# Varying a minibinder against a small secreted protein from Clonostachys

Our target is a small secreted protein from Clonostachys.

Target sequence: MHLTKTLLSLLPVSLALASPTPRSAGSKSMRSDEPDWIIESLKRACNDADTQCDWSFRINTQDAATTTDCAFSVQGNPASHTNGAVVQCGVFSVQSGYNDQVGDPFSALSISYEARDLIIFPSYSEAQLAGGQIVSPDQRYSPINIGIP

Starting binder sequence: RYLNLAVSAEEFARRGGDDPSNFPIRIGDRILDQAYYLAEVPGRPGRYVAQYPLPDDETVDYDEVRFLEPQ

Folding the sequences together gives this model.
């Protein structure tokens, strides 16, 4: 067997009709060429009553001279299961959330650099955040392009 | 790792909002019947991202990915 010259006249089959033609016009890659962002020294410390959780971390895009400090509080009952408001950390817009609808519960951050159309979605298990411990090692995330419609 | 798909404000509203089950997708021959995570982009009202888990070794052809209608 040569190579696939056989489909030359007009396109057929053996590659047949898994149809190589694009099927979805609405789906586009959100990948970027940016270096990973590193979320450094992340912790979430909740008070004993779980009425306030304090988030603290640094954002390192690996392409700037300095990292960005980010700290904010979420209040609720329980605060650890409460979505945070949007806050500003330097050039980044940040929001925390809690999800228990799919699989094991987890907390996530949405961290966008609006001026550059980039976002990451760090996620952390309850075990990683337990006791307000610093998450180690620092987690890395490939930023994705939010400029795509 | 995750597959990230943009969702317009119009589609988000048409599908009934941020319930993960409103955003099933097909990836080639596989169906994922809900998103893993949905987020509005902070600072960009009306811009949404839906996330779906992928095995680390899976290659995805974005031309083979499409949103399905919810059940």

Every structure and every shift in binding here is a prediction, not a measurement.

## 1. Val41Ile/Asp63Gln

Model output for Val41Ile/Asp63Gln: greatly impaired binding relative to the start, our running best. Binder Val41 rests against target Ile119 and Ile146, while binder Asp63 is peripheral. The variant cannot be placed reliably. Isoleucine may crowd that hydrophobic patch, but we can't separate the changes.

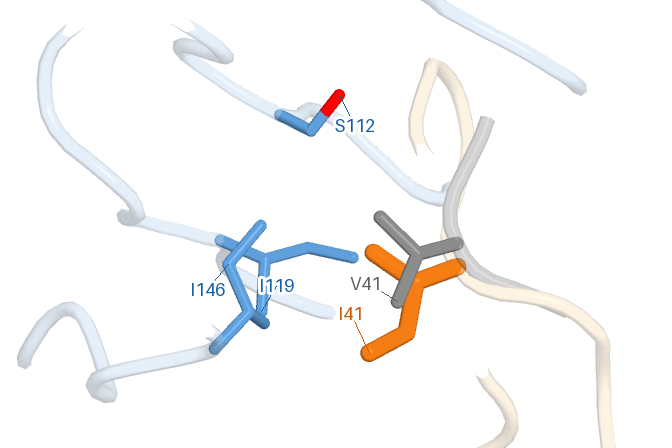
Val41Ile overlaid on the earlier pose, with the old side chain gray, the new one orange, and target Ser112, Ile119 and Ile146 blue. Only one of the repeated predictions is pictured each time, with dashes for its possible hydrogen bonds; the text goes by what most predictions agree on, which may be fewer bonds.

## 2. Asp63Leu

Following Asp63Leu, the target is predicted to be bound worse than by the running best. The binder's aspartate only grazes target Pro22 and Arg23, yet leucine leaves the binding mode uncertain. Such faint contacts don't explain the loss.

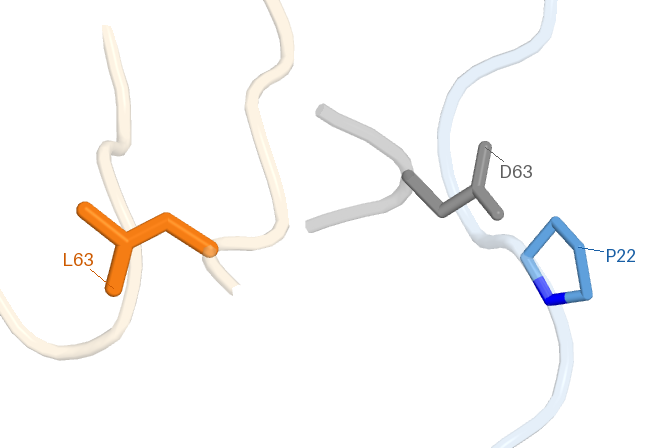
Asp63Leu overlaid on the earlier pose, beside target Pro22.

## 3. Ala39Leu/Arg44Tyr

The binder bearing Ala39Leu/Arg44Tyr is expected to stick far worse than the running best. Its Arg44 normally forms a salt bridge with target Asp117 and hydrogen-bonds to the backbone of target Glu114. No dependable pose remains. Tyrosine lacks the charge, and leucine may crowd target Phe121.

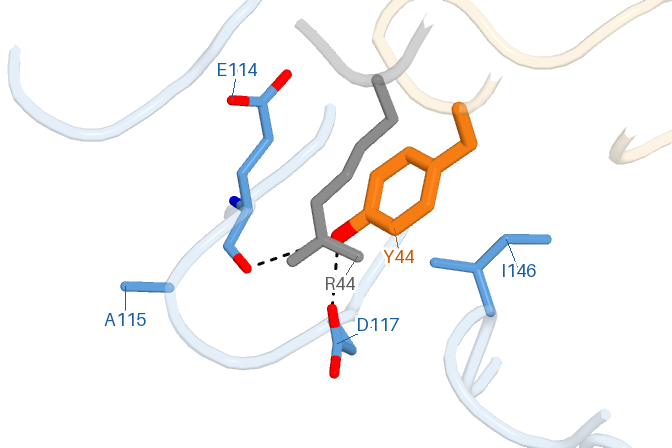
Arg44Tyr with target Glu114, Asp117 and Ile146.

## 4. Ala6Gly/Gln34Arg/Tyr62Arg

Here's my read on Ala6Gly/Gln34Arg/Tyr62Arg: a predicted loss in affinity. Binder Ala6 touches target Met30, binder Gln34 meets target Val102, and binder Tyr62 lies along target Lys28 and Ser29. With no trustworthy new pose, we can't say which matters most.

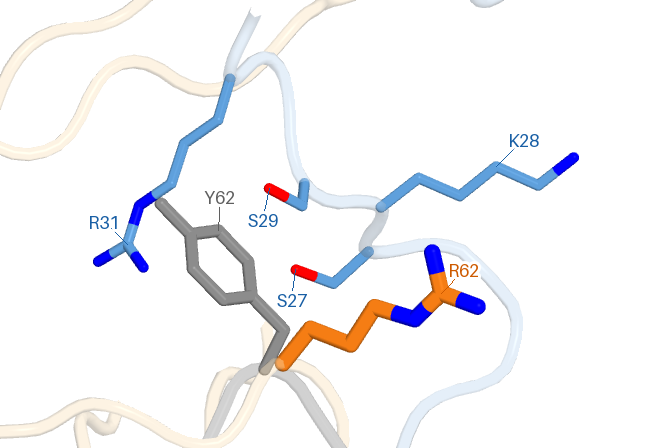
Tyr62Arg overlaid on the earlier pose, near target Ser27, Lys28 and Ser29.

## 5. Ala35Asp/Ala39Gln/Pro42His

For Ala35Asp/Ala39Gln/Pro42His, the model gives impaired binding. The binder's Pro42 nestles against target Val86, Ser93 and Ser110, its Ala39 meets target Phe121, and its Ala35 skims target Val102. Larger, polar replacements may not fit, though their placement is unresolved.

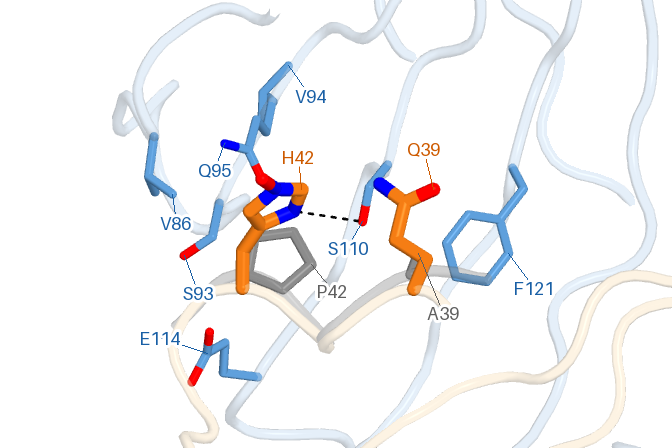
Pro42His and Ala39Gln with target Val86, Ser93, Ser110 and Phe121.

## 6. Ala35Pro/Tyr36Thr/Tyr62Leu

After Ala35Pro/Tyr36Thr/Tyr62Leu, we expect the target to be bound far worse than by the running best. The binder gives up the Tyr36 ring, on target Val102 and Phe106, and the Tyr62 ring, on target Lys28 and Ser29. No clear pose emerges, plausibly because that aromatic packing is gone.

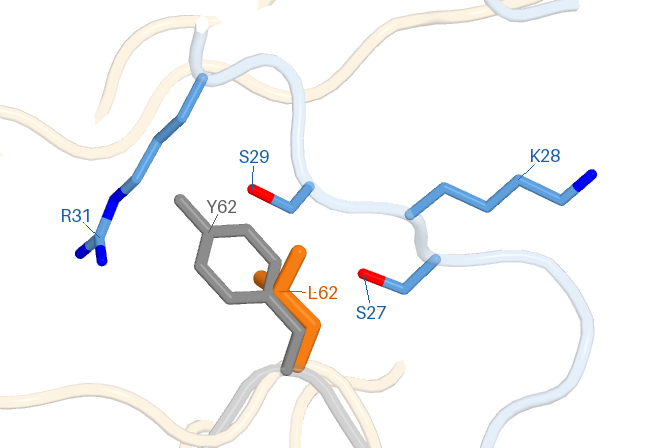
Tyr62Leu overlaid on the earlier pose, near target Lys28 and Ser29.

## 7. Tyr36Trp/Val41Gln/Tyr62Trp

The binder bearing Tyr36Trp/Val41Gln/Tyr62Trp is predicted to stick about as well as the running best. The pose shifts: its Trp36 has no lasting partner, its Gln41 meets target Phe121, and its Trp62 reaches target Met30, Arg31 and Ser142. New contacts, including a salt bridge from binder Arg1 to target Asp36, may offset lost packing. We keep the starting design.

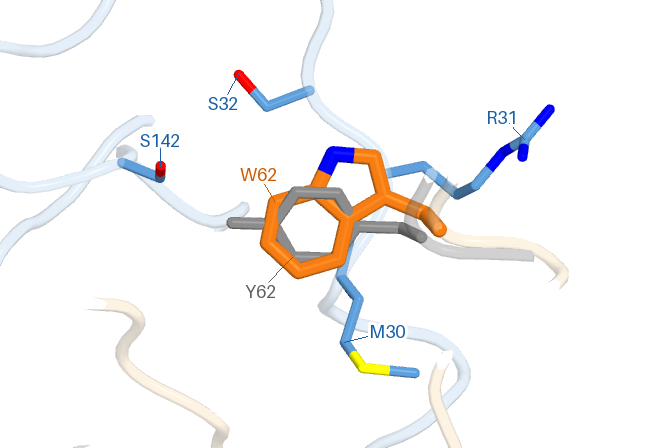
Tyr62Trp with target Met30, Arg31 and Ser142, the old binder overlaid on the new pose.

## 8. Asp19Asn/Pro20Tyr

My read on Asp19Asn/Pro20Tyr: a large gain in predicted affinity. In this binder loop, Pro20 leans on target Gln101 and Val102. Its replacement covers target Asn99 and Gln101 and hydrogen-bonds to the latter through its backbone, perhaps because removing proline frees an amide NH. Binder Asn19 merely brushes that glutamine, while binder Asp18, Tyr36 and Val65 gain backbone hydrogen bonds. Both changes carry forward.

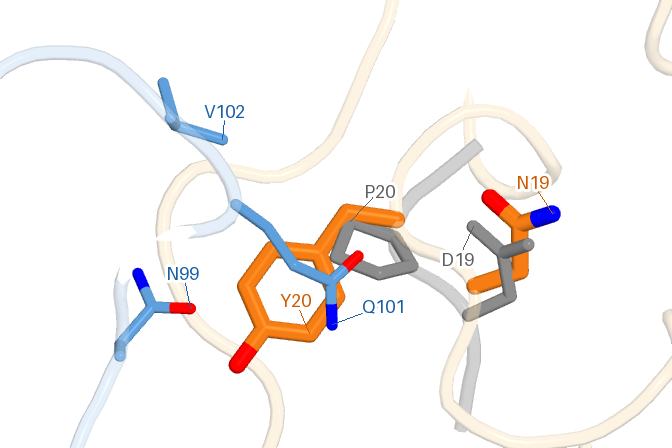
Pro20Tyr and Asp19Asn with target Asn99, Gln101 and Val102.

## 9. Asn19Asp/Tyr62Pro/Arg66Glu

Model output for Asn19Asp/Tyr62Pro/Arg66Glu: severely impaired binding. Binder Tyr62 lies along target Ser27 to Ser29, pairing backbones with Ser27. Proline, which cannot donate a backbone hydrogen bond, hardly reaches that loop, and the pose shifts. The other changes add negative charge at marginal contacts and may contribute.

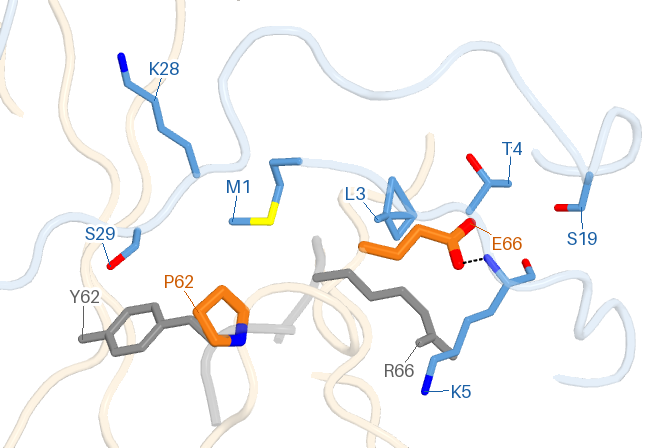
Tyr62Pro and Arg66Glu with target residues including Lys5, Lys28 and Ser29.

## 10. Asn4Ser/Arg66Glu

Following Asn4Ser/Arg66Glu, modelled binding is far worse than for the running best. The binder's shorter Ser4 nearly loses target Ile144, and its Glu66 gives up arginine's faint contacts around target Ser24. The pose shifts, and binder Tyr62 leaves target Ser27 and Lys28. Arg66Glu also appears in the previous design, but never alone.

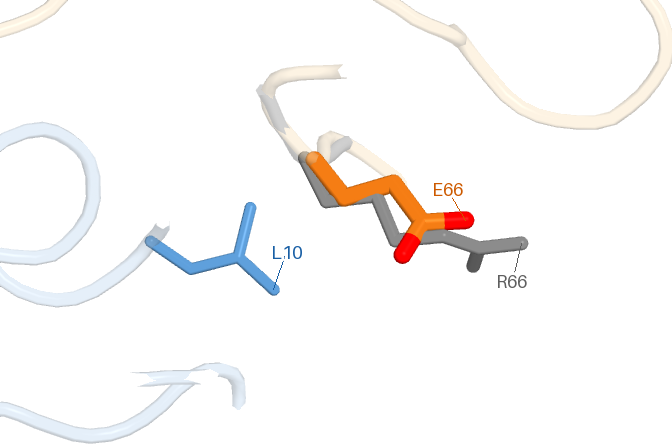
Arg66Glu with target Leu10, the old binder overlaid on the new pose.

## 11. Ala6Arg

The binder bearing Ala6Arg is predicted to stick better than the running best. On its first strand, alanine touches only target Met30. Arginine keeps that contact, adds target Pro149, and hydrogen-bonds to the backbone of target Lys28, Asn145 and Gly147. A long side chain tipped with donors likely suits these loop carbonyls. We keep it.

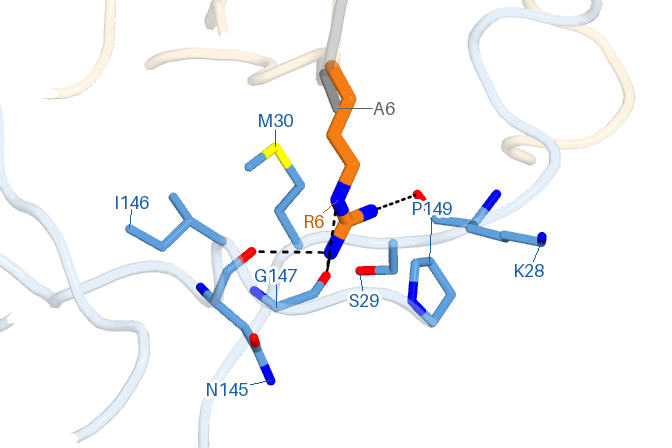
Ala6Arg with target Lys28, Met30, Asn145, Gly147 and Pro149.

## 12. Asn4Leu/Tyr20Val/Tyr37Ala

Here's my read on Asn4Leu/Tyr20Val/Tyr37Ala: a large loss in computed affinity. Binder Tyr37 spans target Asn99, Phe106, Ala108 and Phe121, so alanine probably leaves a gap. But the variant has no settled pose, and the other changes also alter interface residues.

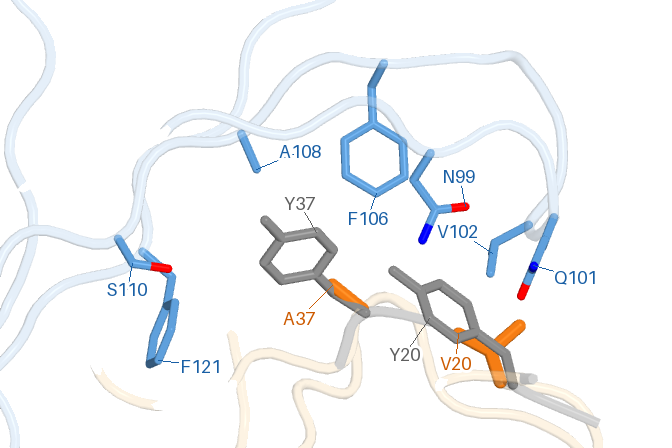
Tyr37Ala and Tyr20Val with target Asn99, Gln101, Phe106, Ala108 and Phe121.

## 13. Leu5Ser/Arg44Glu/Val65Leu

For Leu5Ser/Arg44Glu/Val65Leu, the model reports greatly impaired binding. Glutamate replaces the salt-bridge partner of target Asp117 with a like charge, suggesting repulsion, although no reliable complex confirms it. Binder Leu5 and Val65 both touch target Ala25, so those changes may matter too.

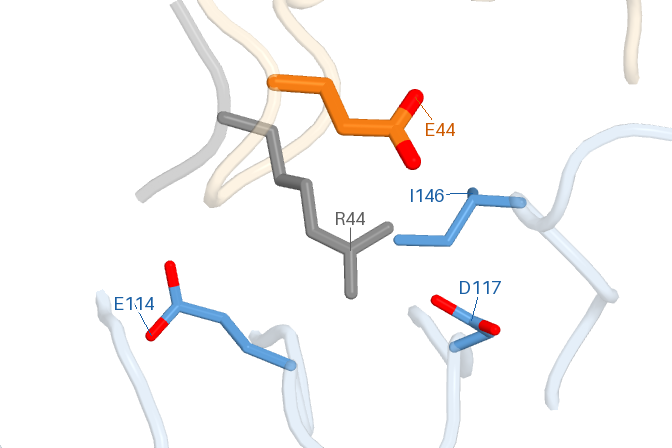
Arg44Glu overlaid on the earlier pose, with target Glu114, Asp117 and Ile146.

## 14. Asn4Asp/Tyr20Leu/Arg47His

Following Asn4Asp/Tyr20Leu/Arg47His, the target is predicted to be bound better than by the running best. Binder Asp4 keeps target Met30 and Ile144, and binder Leu20 keeps the packing and backbone hydrogen bond with target Gln101. Yet binder His47 loses the bond to target Ile146, and binder Arg6 the one to target Lys28. The contacts don't explain this gain. All three changes carry forward.

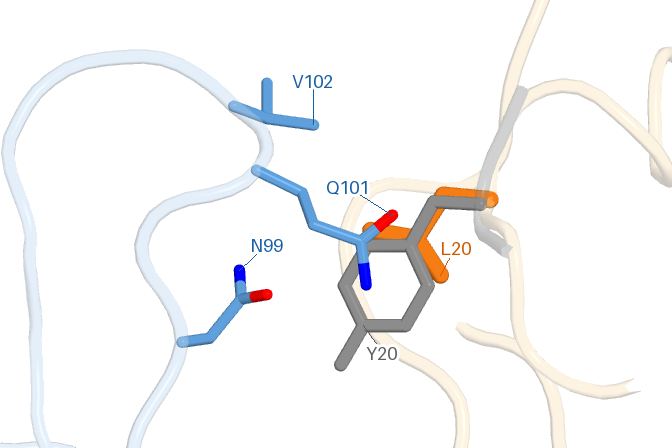
Tyr20Leu with target Asn99, Gln101 and Val102.

## 15. Arg6Gly

With Arg6Gly, the binder is expected to stick far worse than the running best. Glycine has no side chain to reach target Met30, Asn145 or Gly147, and may also loosen the strand. The model finds no convincing pose.

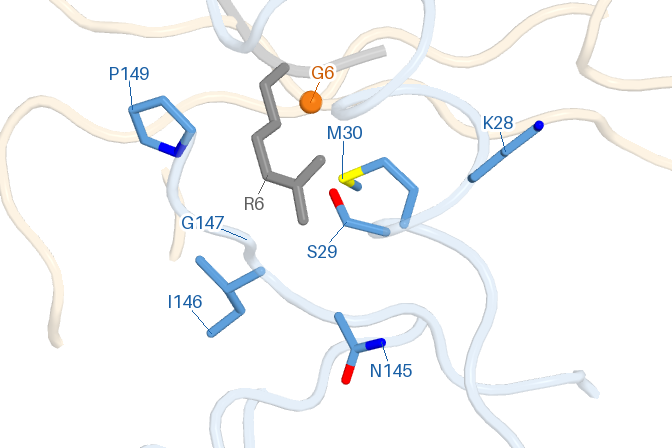
Arg6Gly with target Met30, Asn145 and Gly147.

## 16. Glu40Asp/Gln51His/Arg66His

My read on Glu40Asp/Gln51His/Arg66His: a steep predicted loss in affinity. The local contacts don't explain it: binder Asp40 stays marginal, binder His51 keeps target Phe121, and binder His66 picks up target Arg23. The cost may lie elsewhere, since binder Arg6 and Tyr36 lose hydrogen bonds to target Asn145 and Asn99, respectively.

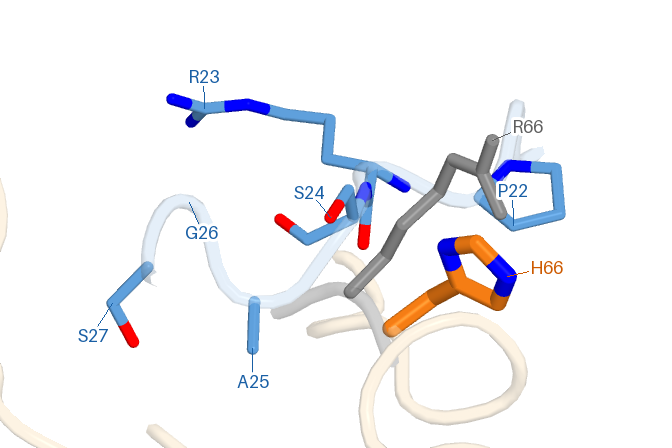
Arg66His beside target Pro22 through Ser27.

## 17. Asp4Pro/Arg44Lys/Tyr62Phe

Model output for Asp4Pro/Arg44Lys/Tyr62Phe: sharply impaired binding. Binder Pro4 and Phe62 retain the old partners. Binder Lys44 keeps the salt bridge to target Asp117 but loses the hydrogen bond to target Glu114, and binder Ala39 leaves target Phe121. Charge alone may not replace arginine, though proline could also strain the first strand.

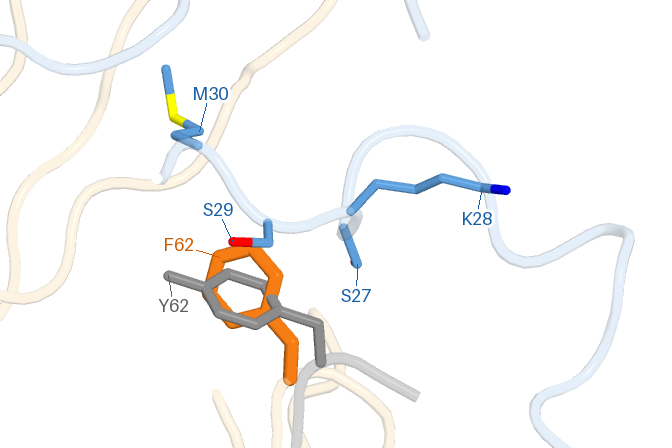
Tyr62Phe with target Ser27, Lys28, Ser29 and Met30.

## What this target wants

The best overall is design 14, predicted to bind far better than the start. It carries Asn4Asp/Ala6Arg/Asp19Asn/Pro20Leu/Arg47His.

Final binder sequence: RYLDLRVSAEEFARRGGDNLSNFPIRIGDRILDQAYYLAEVPGRPGHYVAQYPLPDDETVDYDEVRFLEPQ

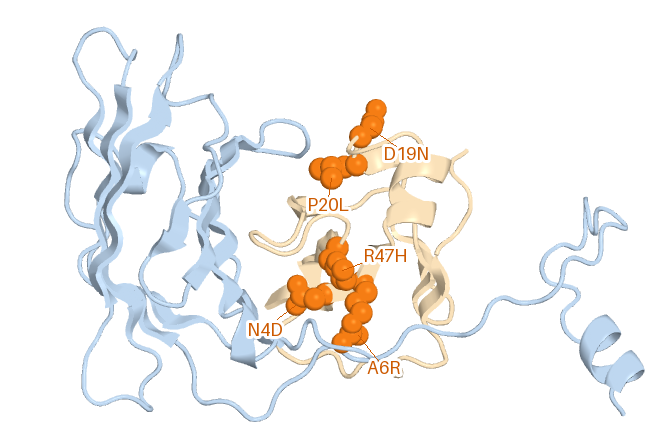
The final complex, with the target pale blue, the binder pale orange, and side chains that differ from the start as orange spheres.

So what do the predictions favor? Most clearly, arginine at binder position 6, lying on target Met30 and reaching nearby backbone: single changes show it beating both alanine and glycine. At binder position 20, they favor leucine or tyrosine with a backbone hydrogen bond to target Gln101, although neither is tested alone.

The rest we infer mostly from combined changes. The target's hydrophobic face, around Phe106, Ile119 and Phe121, seems to suit binder tyrosines at 36 and 37, with compact Ala39, Val41 and Pro42 alongside. Target Glu114 and Asp117 suit binder Arg44, and the target loop from Ser27 to Ser29 suits binder Tyr62.

On the binder, the predictions argue against glycine at 6 and leucine at 63 and, less certainly, against stripping those aromatic rings, enlarging Ala39, replacing Arg44 or putting glutamate at 66.